# Reshaping a nanobody against BDI_2565

A lysine, with its long hydrocarbon stem and positively charged tip, stands on a helix of the UPF0102 protein BDI_2565 from Parabacteroides distasonis. That helix and a nearby strand form the site for a 123-residue nanobody. All structures and outcomes here are computed predictions, and none comes from an assay.

Target sequence: MARQNDMGREGESEARAYLVKHGYNVLHTNWHWHHYELDIIAVKEDELIVVEVKTRSEDFLLSPEDAVDTKKIRRIVAAADAYVRYFNIDLPVRFDIVTLIKKETGFLIDHIEDAFYAPCR

Starting binder: ELQLVESGGGLVQAGGSLTVSCAASGFTFSKFDMGWSRQAPGKERELVAMIFVDGSTTYADTVEGRFTISRDNAKNTLYLQMNSLKPEDTAMYYCVADREERGPRRTVVYRYWGQGTQVTVSG

This is the structural model for those sequences.
Amino acid sequence: MARQNDMGREGESEARAYLVKHGYNVLHTNWHWHHYELDIIAVKEDELIVVEVKTRSEDFLLSPEDAVDTKKIRRIVAAADAYVRYFNIDLPVRFDIVTLIKKETGFLIDHIEDAFYAPCR
Amino acid sequence: ELQLVESGGGLVQAGGSLTVSCAASGFTFSKFDMGWSRQAPGKERELVAMIFVDGSTTYADTVEGRFTISRDNAKNTLYLQMNSLKPEDTAMYYCVADREERGPRRTVVYRYWGQGTQVTVSG
Repeated sequence: MARQNDMGREGESEARAYLVKHGYNVLHTNWHWHHYELDIIAVKEDELIVVEVKTRSEDFLLSPEDAVDTKKIRRIVAAADAYVRYFNIDLPVRFDIVTLIKKETGFLIDHIEDAFYAPCR
Repeated sequence: ELQLVESGGGLVQAGGSLTVSCAASGFTFSKFDMGWSRQAPGKERELVAMIFVDGSTTYADTVEGRFTISRDNAKNTLYLQMNSLKPEDTAMYYCVADREERGPRRTVVYRYWGQGTQVTVSG
């Protein structure tokens, strides 16, 4: 399986550190329950923030191909709903994307807040 | 040209202490969040400590209480004081520098690494 959209251990660790620095209270990383998966779940300013973490090579900098497709969005939204119900969360939910782009001598971290919404059913 | 040069690594006995340092050039040092990452043979890279522009610090659970990160903006130098060293602290230690750019709903962080300095803890 390709690892482009998979959360690597280094990528998750870097995304978590970035979020903590920016005032996010990280509740879970790599949350799995039944068939649901969420990369990072955090709280900030009375919002539950669900963060999708993507790792990309340098060749994909700021590319439209880095967008999360509709099928993935639906899975993330369903998993977030399960999380909220399981933990009885009474906070509005925001969906963010954190992309880590590997470089020869470093990373670029690109954090887009409120990157997508739950699609209408 | 951004450069990060680590030094101060070496062989030390378990329970001992060591300070590694990172000399930085080619950028405005005081505007970068700085840190240390390490990688042991066969292991993934682990972020060990960060010191932010505002002076606040964070540590990995595995080193908290034993390691102290500090910076000297006048000398463009980052330090990591490592006390009570254990064999599992053996790793290549890398200097990390982050430059952050913020927009209304988007934050971009550029992260750079140095070449590393080897710390080996025996015993």

Numbering runs sequentially along each chain, without an antibody scheme, and residues belong to the binder unless marked as the target's. At the start, Asp33, Phe52 and Glu100 surround that lysine, target Lys21, while the CDR3 loop pairs with the backbone of the target strand. Each variant is compared with the parent sequence, meaning the best design so far.

## Tryptophan in place of Phe52

Does this CDR2 mutation disrupt the binder's association with the target?

Result: No, predicted association is essentially unaffected. Either ring rests against target Lys21, so the larger one seems to add little. Phe52 stays.

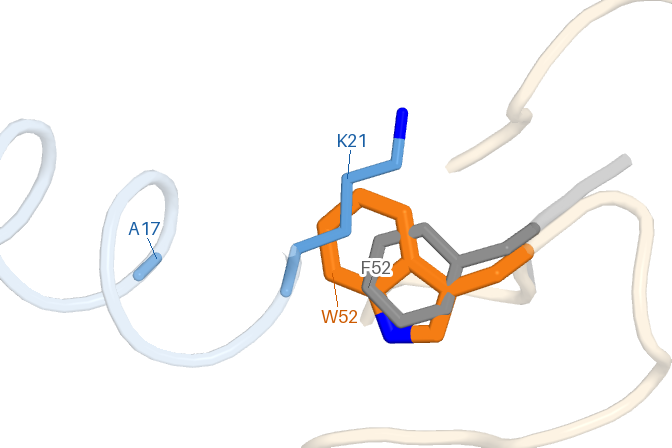
Tryptophan in place of Phe52 near target Ala17 and Lys21, with the old side chain gray, the new one orange and target residues blue. Throughout, dashed lines are the polar contacts of just the one model drawn; only those that persist from model to model count as bonds in the text.

## Tyrosine in place of Arg105

Which better describes the Tyr105 variant: a stronger binder than the parent sequence, or a weaker one?

Result: A weaker one, as modelled. Tyrosine keeps this CDR3 position's backbone pairing with target Glu113 but loses arginine's additional hydrogen bonds to the backbone of target Glu113 and Asp114. That loss may explain the decline, and Arg105 stays.

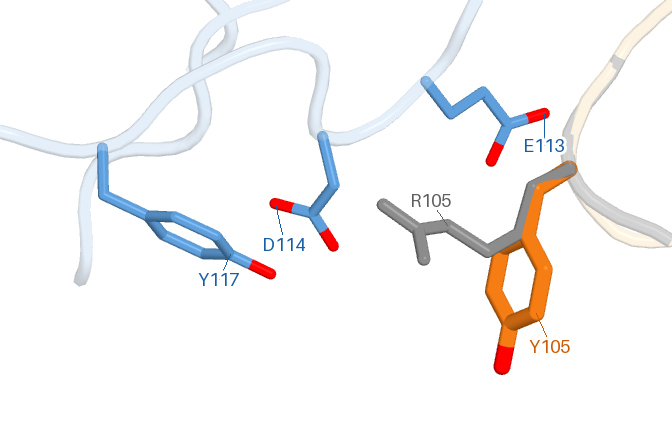
Tyrosine in place of Arg105, with target Glu113, Asp114 and Tyr117.

## Threonine in place of Tyr110

In which direction does this CDR3 mutation push binding?

Result: Nowhere; predicted binding stays put. Tyrosine lies against target Leu108, whereas threonine only grazes target Phe107 and Leu108, suggesting that the ring's packing is dispensable. The parent sequence is kept.

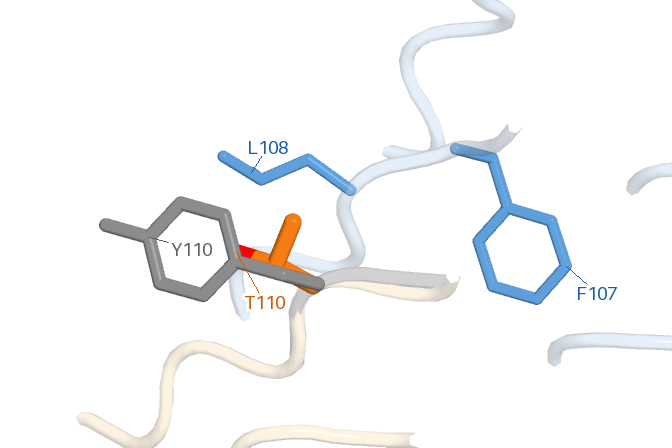
Threonine in place of Tyr110, with target Phe107 and Leu108.

## Tryptophan in place of Phe52, isoleucine in place of Val108

What does this pair do to binding?

Result: It leaves computed binding about the same. Trp52 still meets target Lys21, and Ile108 in CDR3 covers target Leu108 as valine does. The added bulk finds no new partner, and neither mutation is adopted.

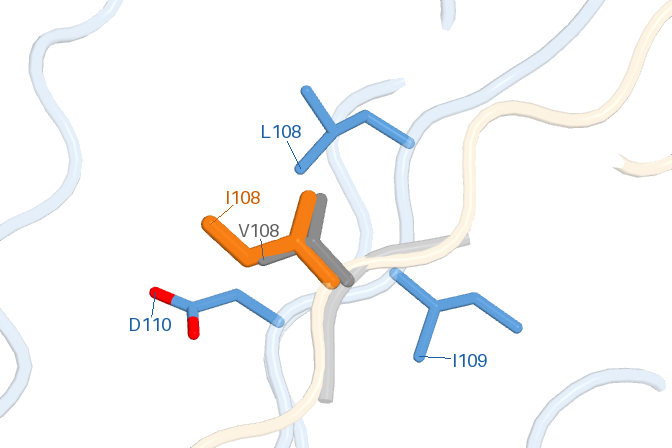
Isoleucine in place of Val108, with target Leu108, Ile109 and Asp110.

## Methionine in place of Val109, tryptophan in place of Tyr110

Which way does binding move with these CDR3 mutations?

Result: Sharply downward, in the prediction. In the parent sequence, Val109 touches target Tyr18 and pairs with the backbone of target Ile109, while Tyr110 meets target Leu108. The variant cannot be placed reliably on the target and is dropped. Larger side chains might crowd the paired strands, but neither can be singled out.

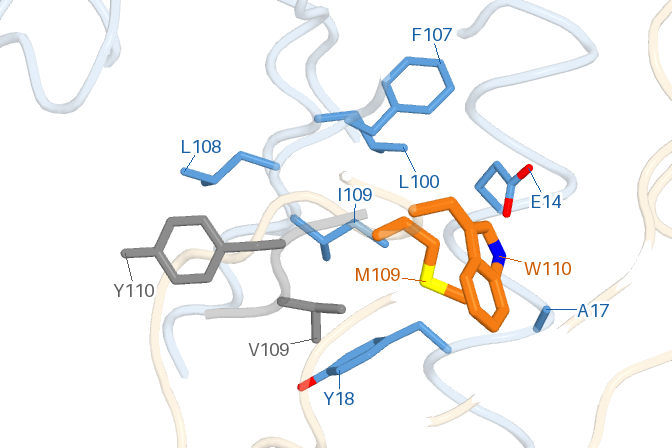
Methionine in place of Val109 and tryptophan in place of Tyr110, laid onto the earlier pose near target Tyr18, Leu108 and Ile109.

## Tyrosine in place of Thr58

Would this CDR2 variant bind more weakly than the parent sequence, or more strongly?

Result: More strongly, by prediction. Threonine has no steady partner, whereas tyrosine reaches target Ala17, whose tiny side chain plausibly leaves room for a ring against the helix. Framework Leu47 also gains contact with target Glu14, although Trp113 loses its backbone bond to target Thr105. Tyr58 is carried forward.

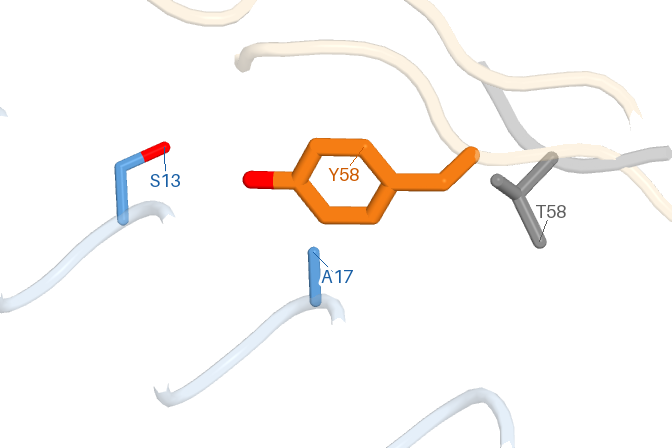
Tyrosine in place of Thr58, with target Ser13 and Ala17.

## Glycine in place of Asp54, lysine in place of Arg102, glycine in place of Arg105

Do these mutations disrupt association?

Result: No, modelled association is promoted. Position 54 in CDR2 has no steady contact either way. In CDR3, Lys102 gives up arginine's hydrogen bond to target His22 but also sheds its close approach to the like-charged target Lys21. Gly105 keeps the backbone bond to target Glu113 while losing packing and a salt bridge with target Asp114. Reduced repulsion may help, though the effects cannot be separated. All three enter the parent sequence.

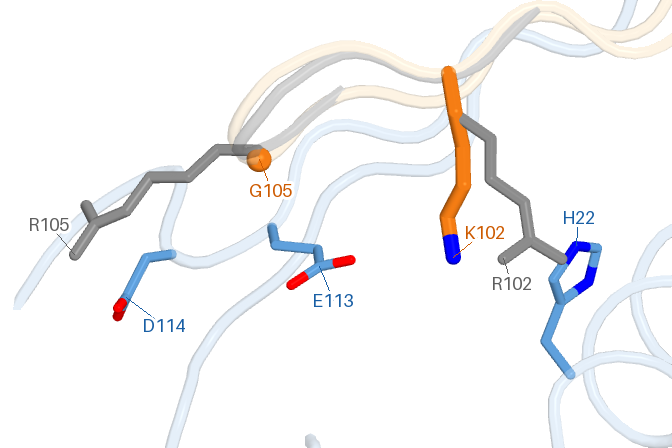
Glycine in place of Arg105 and lysine in place of Arg102, with target His22, Glu113 and Asp114.

## Serine in place of Tyr58

Is the Ser58 variant a stronger binder than the parent sequence, or a weaker one?

Result: A much weaker one, as computed. Serine appears too short to reach target Ala17 and finds no other steady contact. This supports the value of a ring on the helix, and Tyr58 stays.

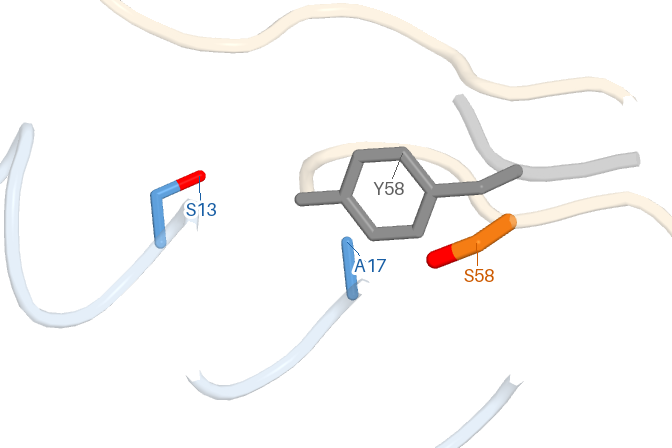
Serine in place of Tyr58, with target Ser13 and Ala17.

## Glutamine in place of Thr107

In which direction does Gln107 push binding?

Result: Nowhere much, according to the prediction. This CDR3 residue still lies against target Tyr18, but the binder shifts, and the residue's backbone partner changes from target His111 to target Ile109. New packing by Phe52 and Tyr58 may offset losses such as the bond from Glu100 to target His22. Thr107 is retained.

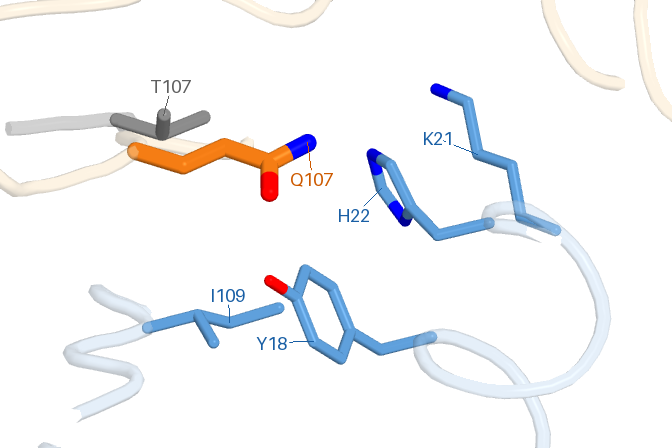
Glutamine in place of Thr107, with the old binder laid onto the new pose near target Tyr18, Lys21, His22 and Ile109.

## Serine in place of Arg111

What does this CDR3 mutation do to binding?

Result: It impairs predicted binding. Serine preserves the backbone bond and packing with target Phe107 but cannot form the salt bridge to target Glu14. Framework Arg45 picks up that glutamate, apparently without making up the loss. Arg111 stays.

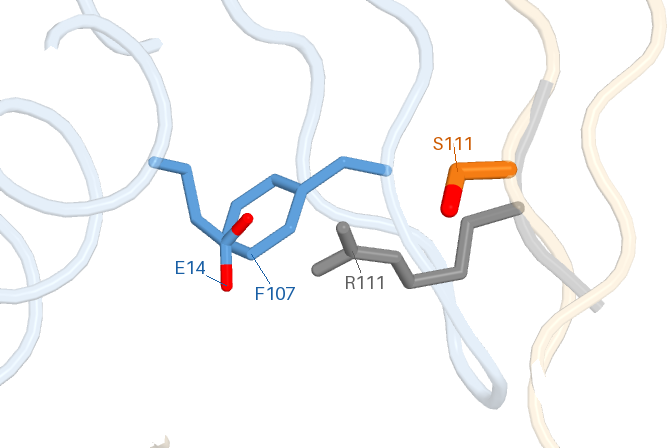
Serine in place of Arg111, with target Glu14 and Phe107.

## Lysine in place of Thr107

Which way does binding move with Lys107?

Result: Nowhere; computed binding stays roughly flat. Lysine keeps contact with target Tyr18 and, in a shifted pose, pairs with the backbone of target Ile109. It gains packing and a hydrogen bond with target His22 just as Glu100 loses both, which looks like an even trade. The parent sequence stands.

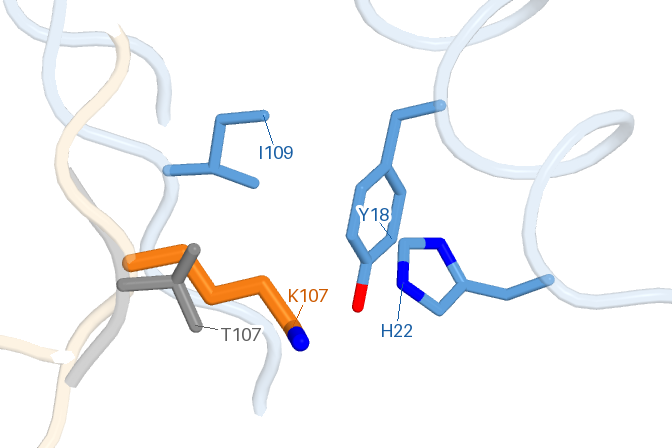
Lysine in place of Thr107, with the old binder laid onto the new pose near target Tyr18, His22 and Ile109.

## Methionine in place of Phe52, tyrosine in place of Arg111

Would this variant bind more weakly or more strongly?

Result: More weakly, the model suggests. Met52 loses the ring's contact with target Lys21, and Tyr111 holds target Phe107 but lacks the salt bridge to target Glu14. Tyr58 also leaves target Ala17. Any of these losses could contribute, and the pair is set aside.

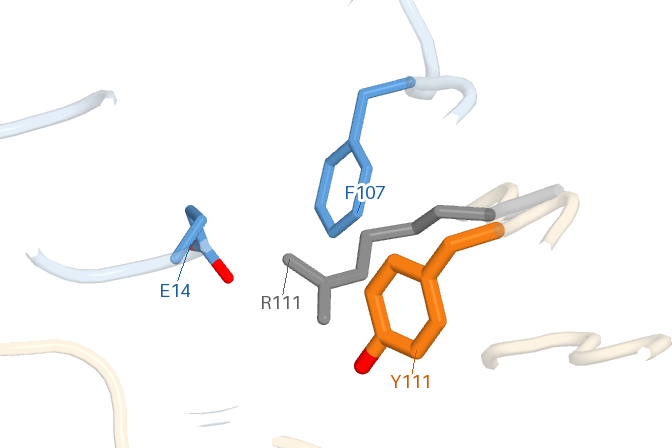
Tyrosine in place of Arg111, with target Glu14 and Phe107.

## Glutamine in place of Phe52

Does Gln52 disrupt association?

Result: Yes, predicted association is weakened. Glutamine still touches target Lys21 and adds a hydrogen bond to its backbone, while Asp98 replaces Glu100 in a salt bridge to that lysine. A flat, nonpolar ring probably suits the lysine's stem better than an amide does. Phe52 stays.

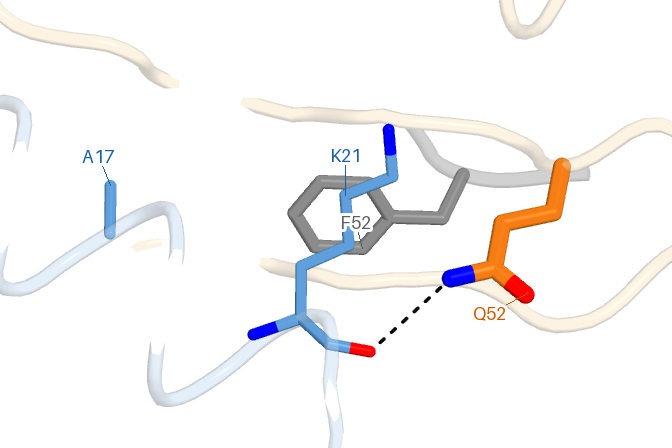
Glutamine in place of Phe52, with target Ala17 and Lys21.

## Arginine in place of Lys102, valine in place of Thr107, leucine in place of Tyr110

Which better describes this variant: a stronger binder or a weaker one?

Result: A weaker one, by computation. Position 102 still skims target His22, position 107 holds target Tyr18 and His111, and position 110 meets target Leu108. Val109 loses packing with target Ile109 while Tyr58 gains target Val20, so the contacts offer no clear explanation. None of the three is kept.

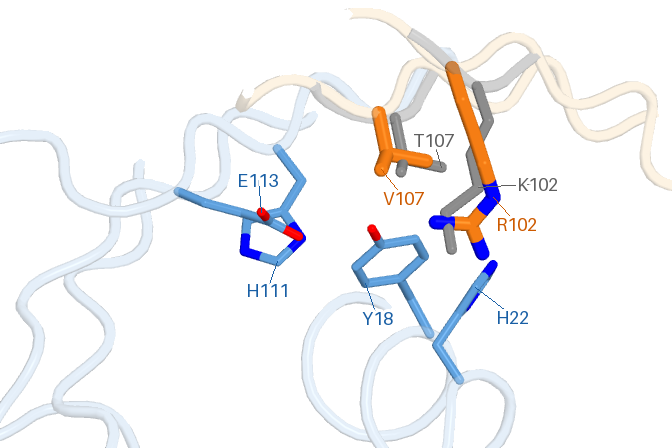
Valine in place of Thr107 and arginine in place of Lys102, with target Tyr18, His22, His111 and Glu113.

## Glutamate in place of Lys31, arginine in place of Gly105

In which direction does this pair push binding?

Result: Upward, in the model. Arg105 trades glycine's backbone bond with target Glu113 for packing and a salt bridge with target Asp110. The binder shifts, bringing Arg106 against the same aspartate and Phe52 onto target Ala17, while Glu100 leaves target His22. Position 31 in CDR1 has no steady contact before or after. The new charge pairing is a plausible cause, but an indirect effect of Glu31 cannot be excluded. Both are carried forward.

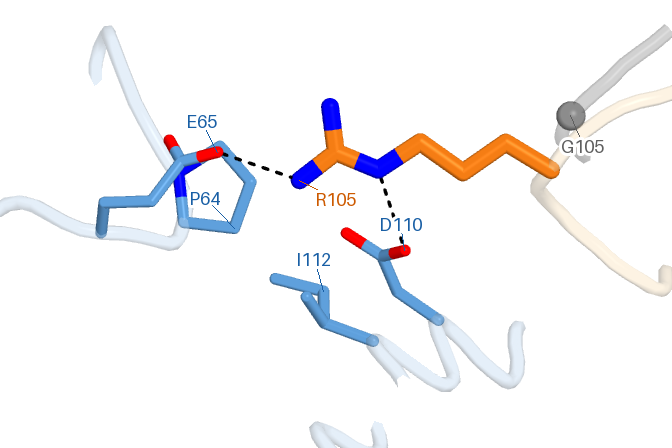
Arginine in place of Gly105, with the old binder laid onto the new pose near target Pro64, Glu65, Asp110 and Ile112.

## Methionine in place of Phe52, isoleucine in place of both Tyr58 and Thr107

What do these mutations do to binding?

Result: They impair modelled binding. The two rings of the parent sequence together cover target Arg16, Ala17, Val20 and Lys21, whereas Met52 and Ile58 reach only the lysine. The pose shifts, and the backbone bond at position 107 moves from target Ile109 to target His111. Reduced coverage of the helix may be responsible, and the variant is dropped.

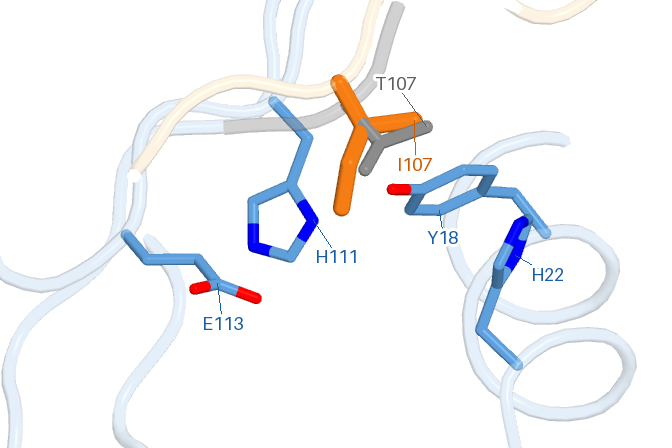
Isoleucine in place of Thr107, with the old binder laid onto the new pose near target Tyr18, His22, His111 and Glu113.

## Glutamate in place of Phe52, lysine in place of Arg106, asparagine in place of Tyr110

Which way does binding move with this combination?

Result: Steeply downward, as predicted by the model. In a shifted pose, Glu52 only brushes target Lys21 and leaves target Ala17 and Val20. Lys106 keeps the salt bridge to target Asp110 without arginine's packing, and Asn110 swaps a faint contact with target Thr105 for a hydrogen bond to target Lys103. A carboxylate probably suits the nonpolar helix patch poorly, though its effect is not isolated. The parent sequence stands.

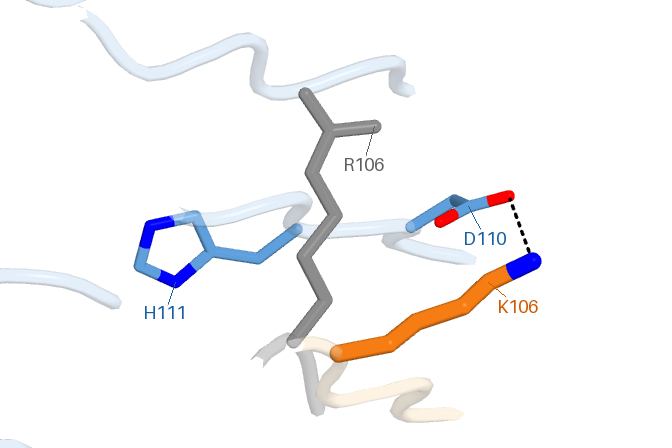
Lysine in place of Arg106, with the old binder laid onto the new pose near target Asp110 and His111.

## Threonine in place of Ser56, glycine in place of Arg105

Would this variant bind more weakly or more strongly?

Result: Weaker binding is expected. Thr56 in CDR2 loses serine's light touch on target Val20 and Lys21. Gly105 gives up target Asp110 and returns to backbone pairing with target Glu113. This fits a useful role for the Arg105 salt bridge, although Thr56 may share the cost. Neither is adopted.

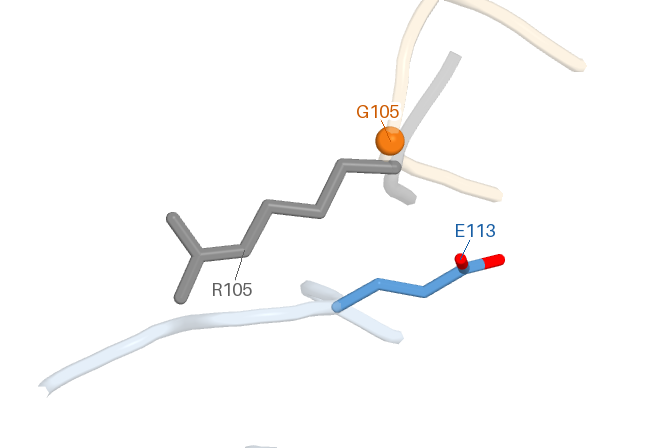
Glycine in place of Arg105, with the old binder laid onto the new pose near target Glu113.

## What does this target want from a binder?

The best design overall has glutamate in place of Lys31, glycine in place of Asp54, tyrosine in place of Thr58 and lysine in place of Arg102. Its predicted binding is far better than that of the start, and its interface is modelled with confidence.

Final binder: ELQLVESGGGLVQAGGSLTVSCAASGFTFSEFDMGWSRQAPGKERELVAMIFVGGSTYYADTVEGRFTISRDNAKNTLYLQMNSLKPEDTAMYYCVADREEKGPRRTVVYRYWGQGTQVTVSG

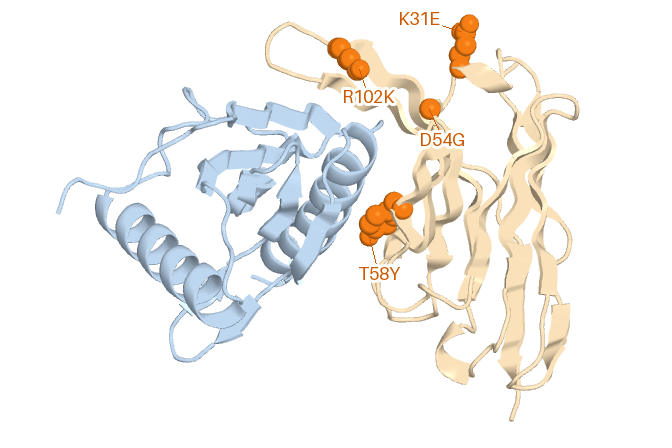
The whole final complex, with the target pale blue, the binder pale orange and side chains that differ from the start as orange spheres.

On the helix, the predictions favor two aromatic side chains. Tyr58 covers target Arg16, Ala17 and Val20 and has the clearest support from single mutations. Phe52 covers target Ala17, Val20 and Lys21, and tryptophan does about as well there in the starting design.

Around these rings, the predictions favor complementary charges: Asp33 and Glu100 at target Lys21, Arg111 at target Glu14, and Arg105 and Arg106 at target Asp110. The case for Arg105 depends on context, since glycine there also appears in an improved variant. Along the strand, Thr107 and Val109 pair with the target's backbone while Val108 rests on target Leu108. Position 107 tolerates glutamine or lysine, and position 110 tolerates threonine.

The predictions argue against small residues at position 58, polar or acidic ones at 52, tyrosine at 105, removing the positive charge at 111, and enlarging 109 and 110 together.